A tyrosine on an exposed strand, two places along from a proline, marks this binding site on small ribosomal subunit protein uS19c from green plants (Viridiplantae). The binder is a helical miniprotein of 68 residues. All structures and all changes in binding described here come from computation, not from measurement.

Target sequence: MARSLKKNPFVGNHLLKKINKLNTKGEKEIIVTWSRASTIIPTMIGHTIAVHNGKDHLPVYITDRMVGHKLGEFAPTRNFRGHVKNDNRSRR

Starting binder: QPPSDEERIRFYRENPDLFLHNLATLREILRRNDDPAKRERIGRSFIRTNGEGARPDVERILAEVAAE

The two are predicted to dock like this:
Amino acid sequence: MARSLKKNPFVGNHLLKKINKLNTKGEKEIIVTWSRASTIIPTMIGHTIAVHNGKDHLPVYITDRMVGHKLGEFAPTRNFRGHVKNDNRSRR
Amino acid sequence: QPPSDEERIRFYRENPDLFLHNLATLREILRRNDDPAKRERIGRSFIRTNGEGARPDVERILAEVAAE
């Protein structure tokens, strides 16, 4: 239930400024960002954000289902997660 | 909890309008990058992110942008 533990999600300032500017203009341009840690907020819906994946920027179209997730979740790095997963809950 | 690769790919498959928007933006990103090796790398990353079903569309876009 506590998926959203904080009430003020982080959004990079440059990203927020670009989104607000485009919303004011009523246009949808590609928004390029390195801020993988930014949380997707409702004002981003309908924009396409090119999110850095470590080497390149990949397009991510934002929908309402994505709100609350981080941008980086939709532009994963090349590395697989399975090899770095350690089971620290095991009772052993 | 980060989503698995399969959950992300299923999300894109279930939302084909999302995929079409991503494809259109991919074309513009490739146009901004003249390096063929970089273009190919971007294309592979796109396929990995959006699923193997994207491969025919990505290969077509790569060829179209290269011909421009």

The binder's second helix lies against that tyrosine and proline, target Tyr61 and Pro59. Its first helix meets target Arg65, Met66 and Pro76, and its third runs past target Lys55, Asp56 and Leu58. Each trial mutates the best design so far, initially the starting binder, and is compared with it.

## Positions 8 and 25

What happens when the binder takes Arg8Tyr and Thr25Ile together?

The pair is disfavored by the calculation and is dropped. Beforehand, Arg8 in the first helix rests on target Pro76, while Thr25 in the second sits against target Ile30, Thr48 and Pro59. The variant cannot be placed reliably on the target, so its contacts are unknown, and neither mutation can be blamed alone.

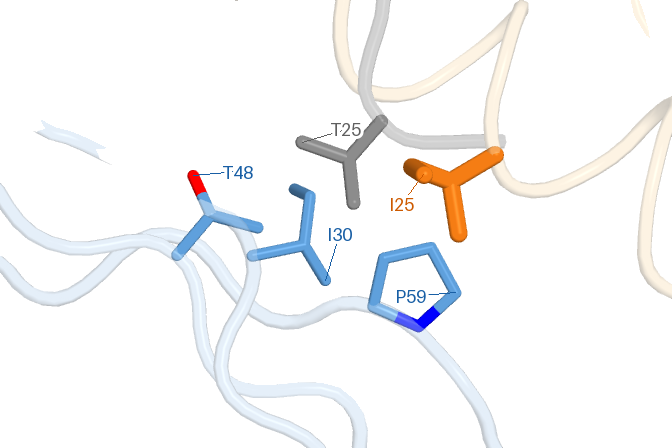
Thr25Ile is shown near target Ile30, Thr48 and Pro59, with the old side chain gray, the new one orange and the target's residues blue. Only one of the repeated predictions is pictured each time, with dashes for its possible hydrogen bonds; only those that persist from model to model count as bonds in the text.

## Positions 11 and 25

How does the binder fare with Phe11Val and Thr25Met?

Predicted affinity falls, and the starting binder stays. Phe11 in the first helix originally lies against target Arg65 and Met66. Valine might cover less of that surface, and methionine might crowd the strand by position 25, but there is no dependable model of the complex to check either idea.

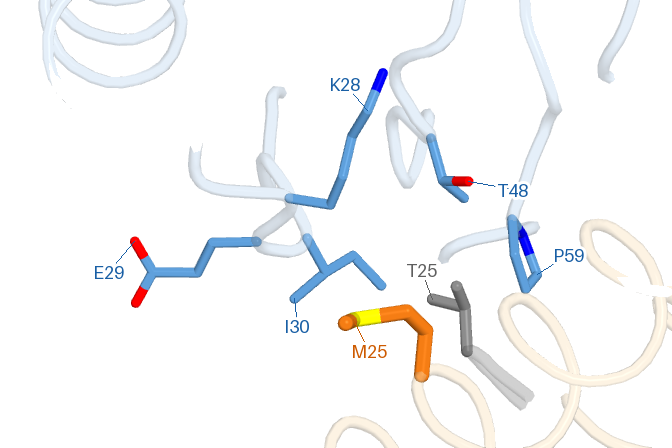
Thr25Met is shown with target Lys28, Glu29, Ile30, Thr48 and Pro59.

## Position 18

What does Leu18Phe do in the binder's second helix?

It is predicted to be damaging and is not kept. Leu18 touches target Tyr61 and Thr63. A rigid aromatic ring may need more room than this spot offers, although the variant's placement is too uncertain to show a clash.

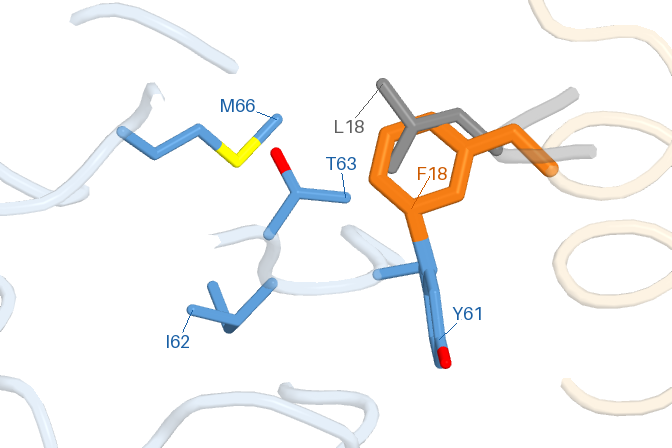
Leu18Phe is shown beside target Tyr61, Ile62, Thr63 and Met66.

## Position 21

How does the binder respond to His21Glu?

The calculation disfavors it, so histidine remains. His21 in the second helix leans on target Tyr61. No trustworthy arrangement emerges for the variant, but a negatively charged carboxylate is plausibly a poorer partner for tyrosine's ring than a flat imidazole.

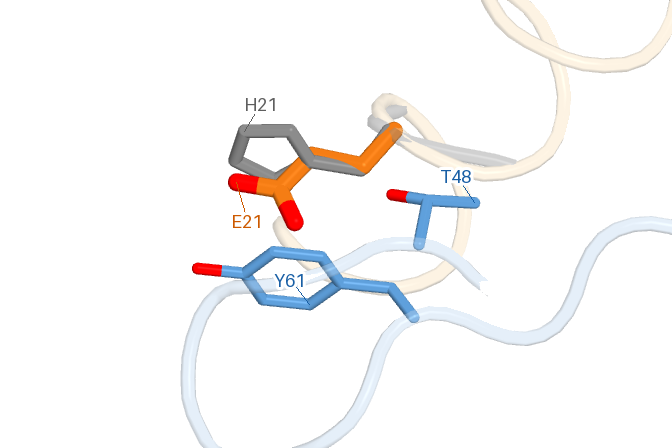
His21Glu is overlaid on the earlier design's pose, near target Thr48 and Tyr61.

## Positions 3 and 22

What comes of combining Pro3Leu with Asn22Ser?

Predicted affinity falls, and both are discarded. Pro3, in the binder's opening loop, only grazes target Glu73, whereas Asn22 in the second helix touches target Pro59 and hydrogen-bonds to the backbone of Tyr61. Serine may be too short for that bond, but the mutations are not separated and their new contacts are unresolved.

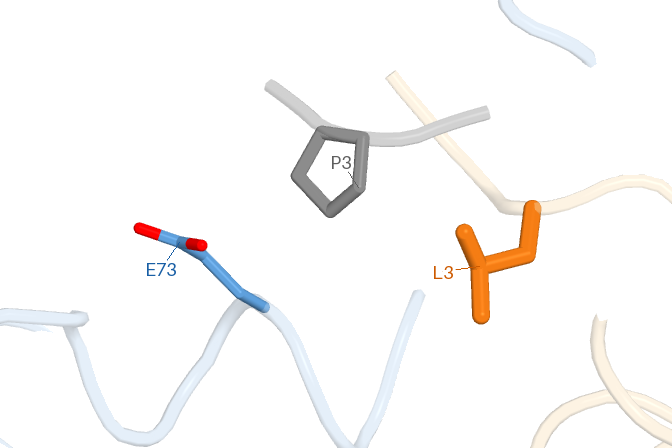
Pro3Leu is overlaid on the earlier design's pose, beside target Glu73.

## Position 28

What is the effect of Glu28Met in the second helix?

The mutation is disfavored by the calculation and set aside. Binder Glu28 lies against target Ile30. Methionine might seem a natural partner for isoleucine, but the variant has no well-defined bound position, and the contacts leave the result unexplained.

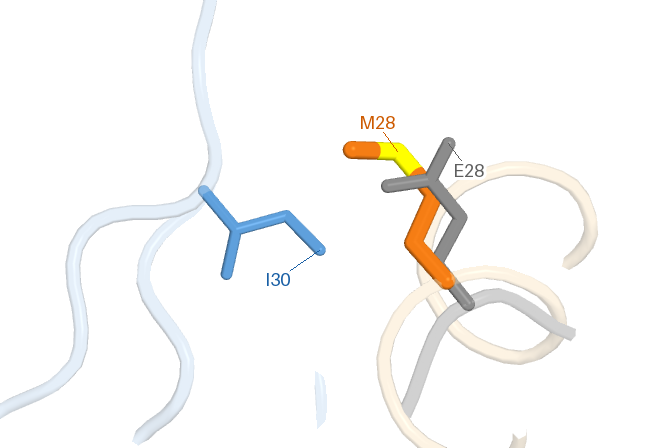
Glu28Met is shown next to target Ile30.

## Position 12

How does Tyr12Leu in the first helix affect the design?

It is predicted to be damaging, so tyrosine stays. Binder Tyr12 only brushes target Val60, Met66 and Phe74, and the leucine variant cannot be positioned with confidence. Such light contacts do not account for the loss.

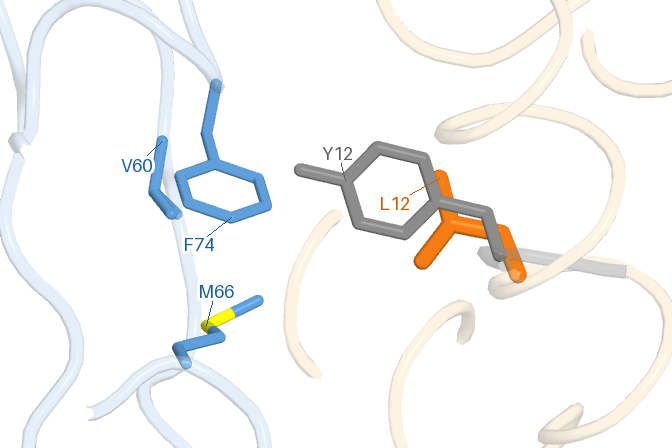
Tyr12Leu is overlaid on the earlier design's pose, with target Val60, Met66 and Phe74.

## Position 25

What happens with Thr25Gly?

Predicted affinity rises sharply, making this the best design so far. Where threonine presses on target Ile30, Thr48 and Pro59, glycine hardly touches them. Elsewhere, binder Arg48 gains contact with target Asn79, and binder Asn22 loses contact with target Pro59.

Removing the side chain probably relieves crowding between the helix and the target's strands. That reading fits the earlier trials with the larger isoleucine and methionine, though each came with a second mutation.

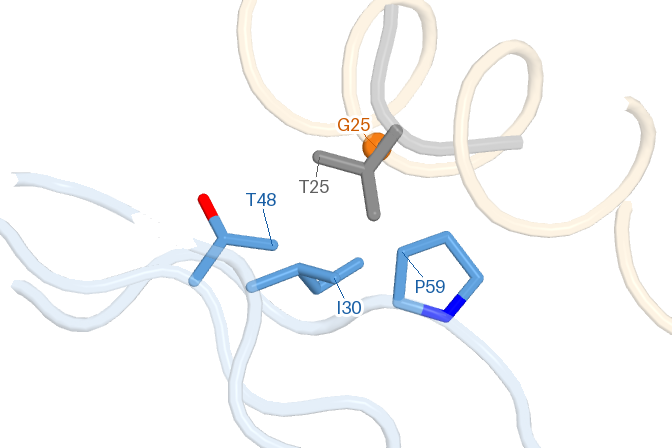
Thr25Gly is shown facing target Ile30, Thr48 and Pro59.

## Positions 21 and 28

With Gly25 in place, what do His21Ile and Glu28Trp do?

The calculation strongly disfavors them, and neither is kept. They replace the binder's partners for target Tyr61 and Ile30, respectively, and no credible complex results. Loss of the histidine ring, the bulk of tryptophan or both could be responsible.

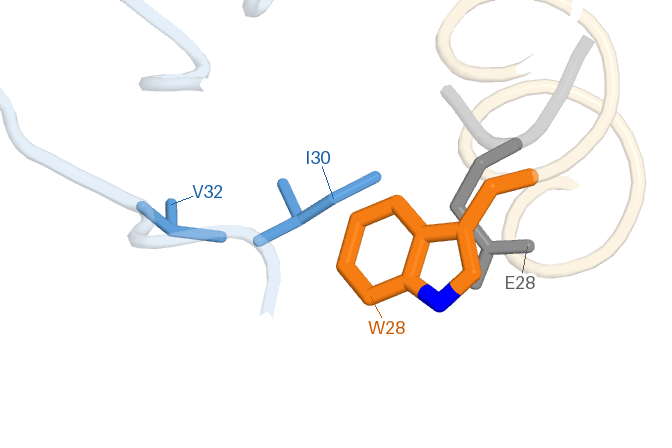
Glu28Trp is shown near target Ile30 and Val32.

## Position 18 again

How does the design fare with Leu18Val?

The mutation is predicted to be advantageous and is carried forward. Valine touches target Tyr61 and Thr63 just as leucine does, while binder Arg48 loses its contact with target Asn79. The contacts alone do not explain the gain, but together with the phenylalanine result it suggests that a compact side chain fits best.

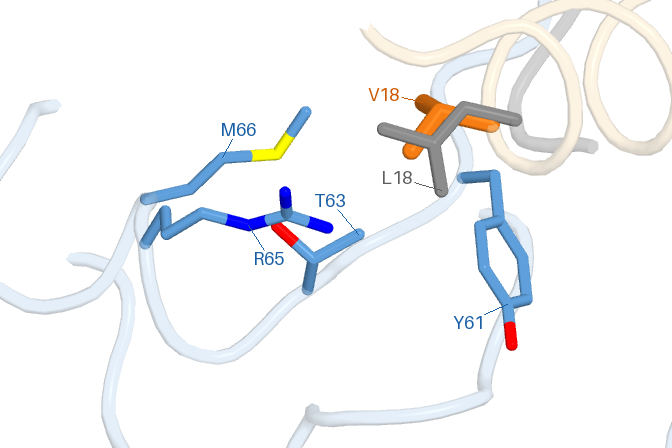
Leu18Val is shown with target Tyr61, Thr63, Arg65 and Met66.

## Positions 1 and 3

What follows from Gln1Ser and Pro3Met in the binder's opening loop?

The pair is favored by the calculation and joins the best design so far. Gln1 has no lasting target contact, whereas Ser1 makes a backbone hydrogen bond to target Arg3. Pro3 only skims target His69 and Glu73, but Met3 lies against target Met1, His69 and Phe74 and makes a backbone hydrogen bond to Glu73. Meanwhile, binder Val18 loses contact with target Tyr61, and binder Ile29 with target Ala50 and Leu58.

Unlike proline, methionine offers a backbone NH and a long, flexible nonpolar side chain, which may help the loop settle. The credit still belongs to the pair.

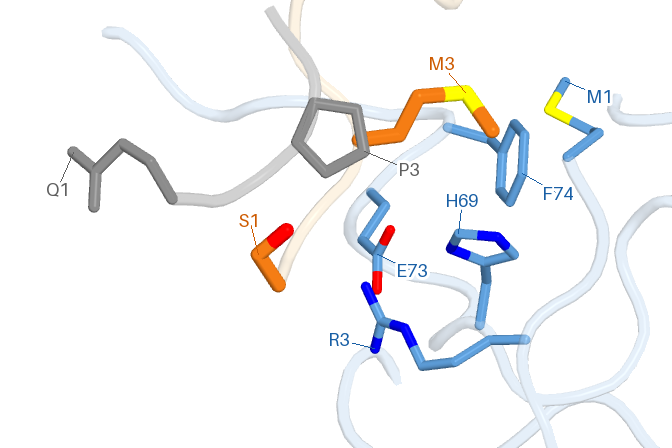
Gln1Ser and Pro3Met are shown with target Met1, Arg3, His69, Glu73 and Phe74.

## Position 11

What does Phe11Ile do in the first helix?

Predicted affinity falls, and phenylalanine is retained. Its ring covers target Met1, Arg65 and Met66, which isoleucine scarcely reaches. Among other shifts, binder Met3 loses target Met1, and binder Arg10 comes close to the likewise positive target Arg65. This patch seems to need the ring's reach, consistent with the earlier trial containing valine here.

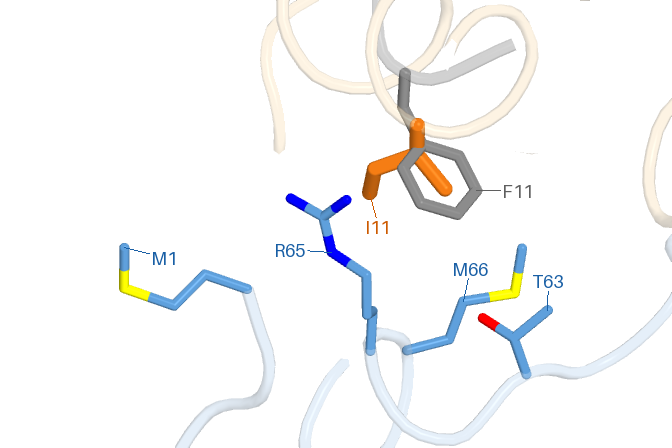
Phe11Ile is shown beside target Met1, Thr63, Arg65 and Met66.

## Position 28 again

How does the binder respond to Glu28Leu?

The mutation is predicted to be tolerated, but brings no gain and is not adopted. Glutamate touches target Ile30, while leucine finds no stable partner. That contact therefore looks dispensable in this design, and none of the nonpolar replacements tried here shows a benefit.

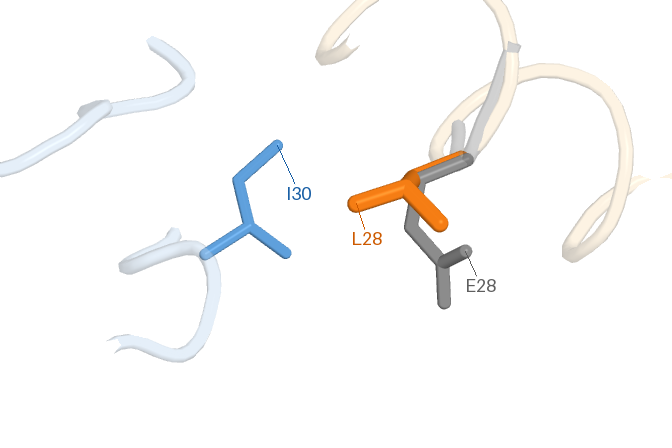
Glu28Leu is shown near target Ile30.

## Position 49

What is the effect of Thr49Met in the third helix?

Predicted affinity is essentially unchanged, so threonine stays. Binder Thr49 lightly touches target Leu58, Phe74 and Pro76. Methionine settles against all of these and Val60, and binder Val18 regains target Tyr61. Why the extra nonpolar contact earns nothing is unclear.

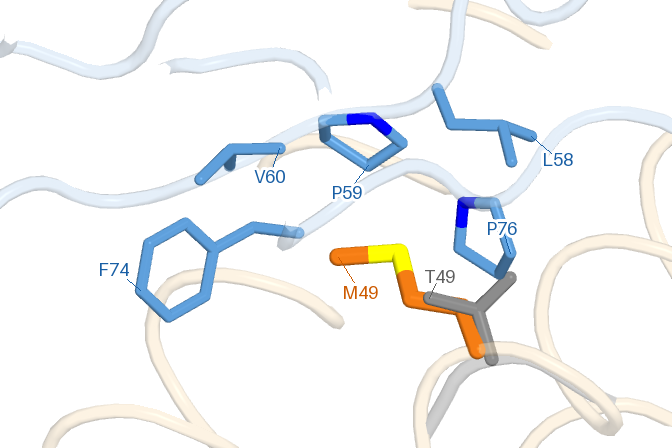
Thr49Met is shown among target Leu58, Pro59, Val60, Phe74 and Pro76.

## Positions 3 and 49

What happens when Met3Glu accompanies Thr49Ile?

The calculation has no clear preference, and the best design so far stands. Glu3 gives up all of methionine's target contacts, and binder Ser1 and Pro2 lose theirs with target Arg3 and Glu73. Ile49, however, rests on target Leu58 and Pro76, and binder Ile29 regains target Leu58. Gains may offset losses, or the loop contacts may matter less than they appear to.

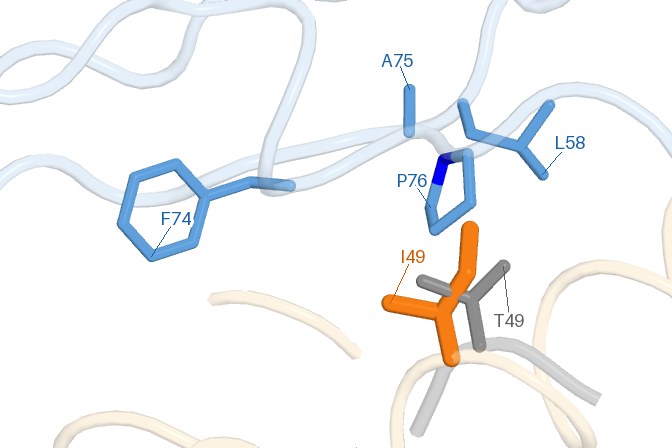
Thr49Ile is shown with target Leu58, Phe74, Ala75 and Pro76.

## Position 29

How does Ile29Ser in the second helix affect the design?

It is predicted to be severely damaging and is dropped. Isoleucine sits against target Pro59, while serine only grazes His57 and Pro59. Farther away, binder Ser1 loses its bond to target Arg3, and binder Met3 and Phe11 part from target Met1, though Val18 regains target Tyr61. A small polar side chain probably leaves the proline's nonpolar ring poorly covered.

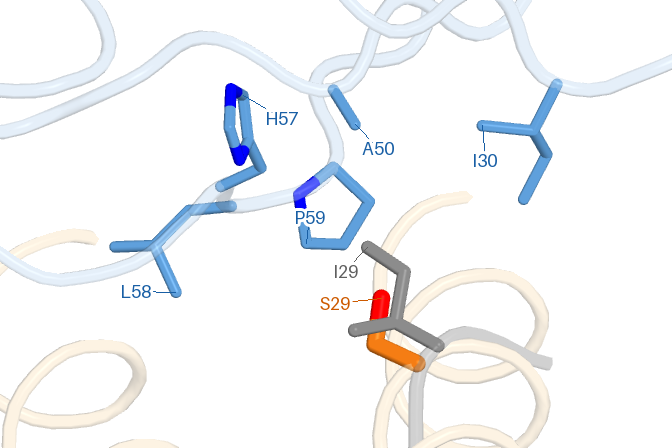
Ile29Ser is shown with target Ile30, Ala50, His57, Leu58 and Pro59.

## Position 41

What does Arg41His do in the third helix?

Predicted affinity holds about level, and arginine remains. Binder Arg41 forms a salt bridge with target Asp56 but also lies against the positive target Lys55. Histidine touches both and hydrogen-bonds to target Asp56 and Arg78. Those bonds and reduced repulsion may compensate for the lost salt bridge.

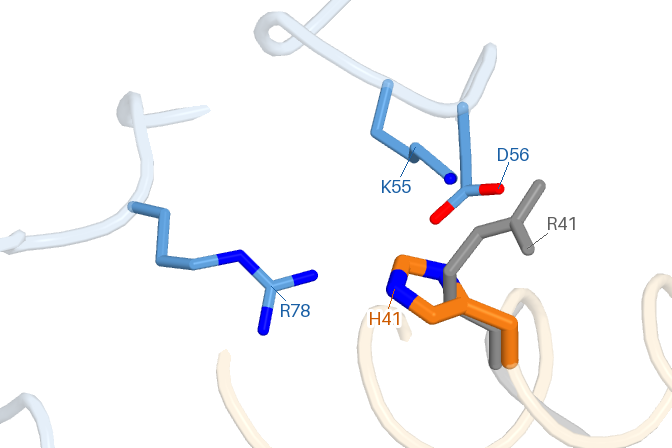
Arg41His is shown near target Lys55, Asp56 and Arg78.

## What the target wants

The best design overall carries Gln1Ser, Pro3Met, Leu18Val and Thr25Gly. The calculation favors it greatly over the start, and its interface is modelled with confidence.

Final binder: SPMSDEERIRFYRENPDVFLHNLAGLREILRRNDDPAKRERIGRSFIRTNGEGARPDVERILAEVAAE

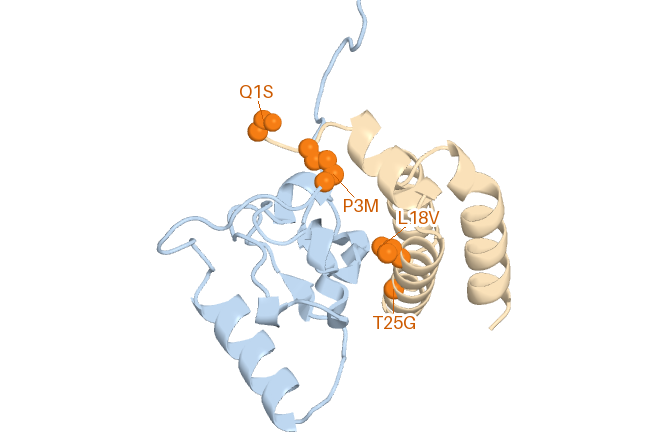
The whole final complex is shown with the target pale blue, the binder pale orange and the side chains that differ from the start as orange spheres.

The predictions favor a second helix with little bulk at two places: glycine at binder position 25, opposite target Ile30, Thr48 and Pro59, and valine at 18, against target Thr63. Around these, they favor keeping nonpolar Ile29 on target Pro59 and the His21 ring on target Tyr61. Binder Asn22 bonds to that tyrosine's backbone, though its role is not tested alone.

In the binder's first helix, the predictions prefer aromatic Phe11 over target Met1, Arg65 and Met66, with Tyr12 beside it. In the opening loop, they favor Ser1 and Met3 together, reaching toward target Arg3 and Glu73. Binder positions 41 and 49 appear more permissive, and 28 accepts leucine without benefit.

The changes to avoid, by these predictions, are added bulk at binder position 18 and probably 25, smaller side chains at 11, 12 and 29, glutamate at 21, and methionine or possibly tryptophan at 28. Close fit appears to count for more than added contact, since the largest predicted gain comes from removing a side chain.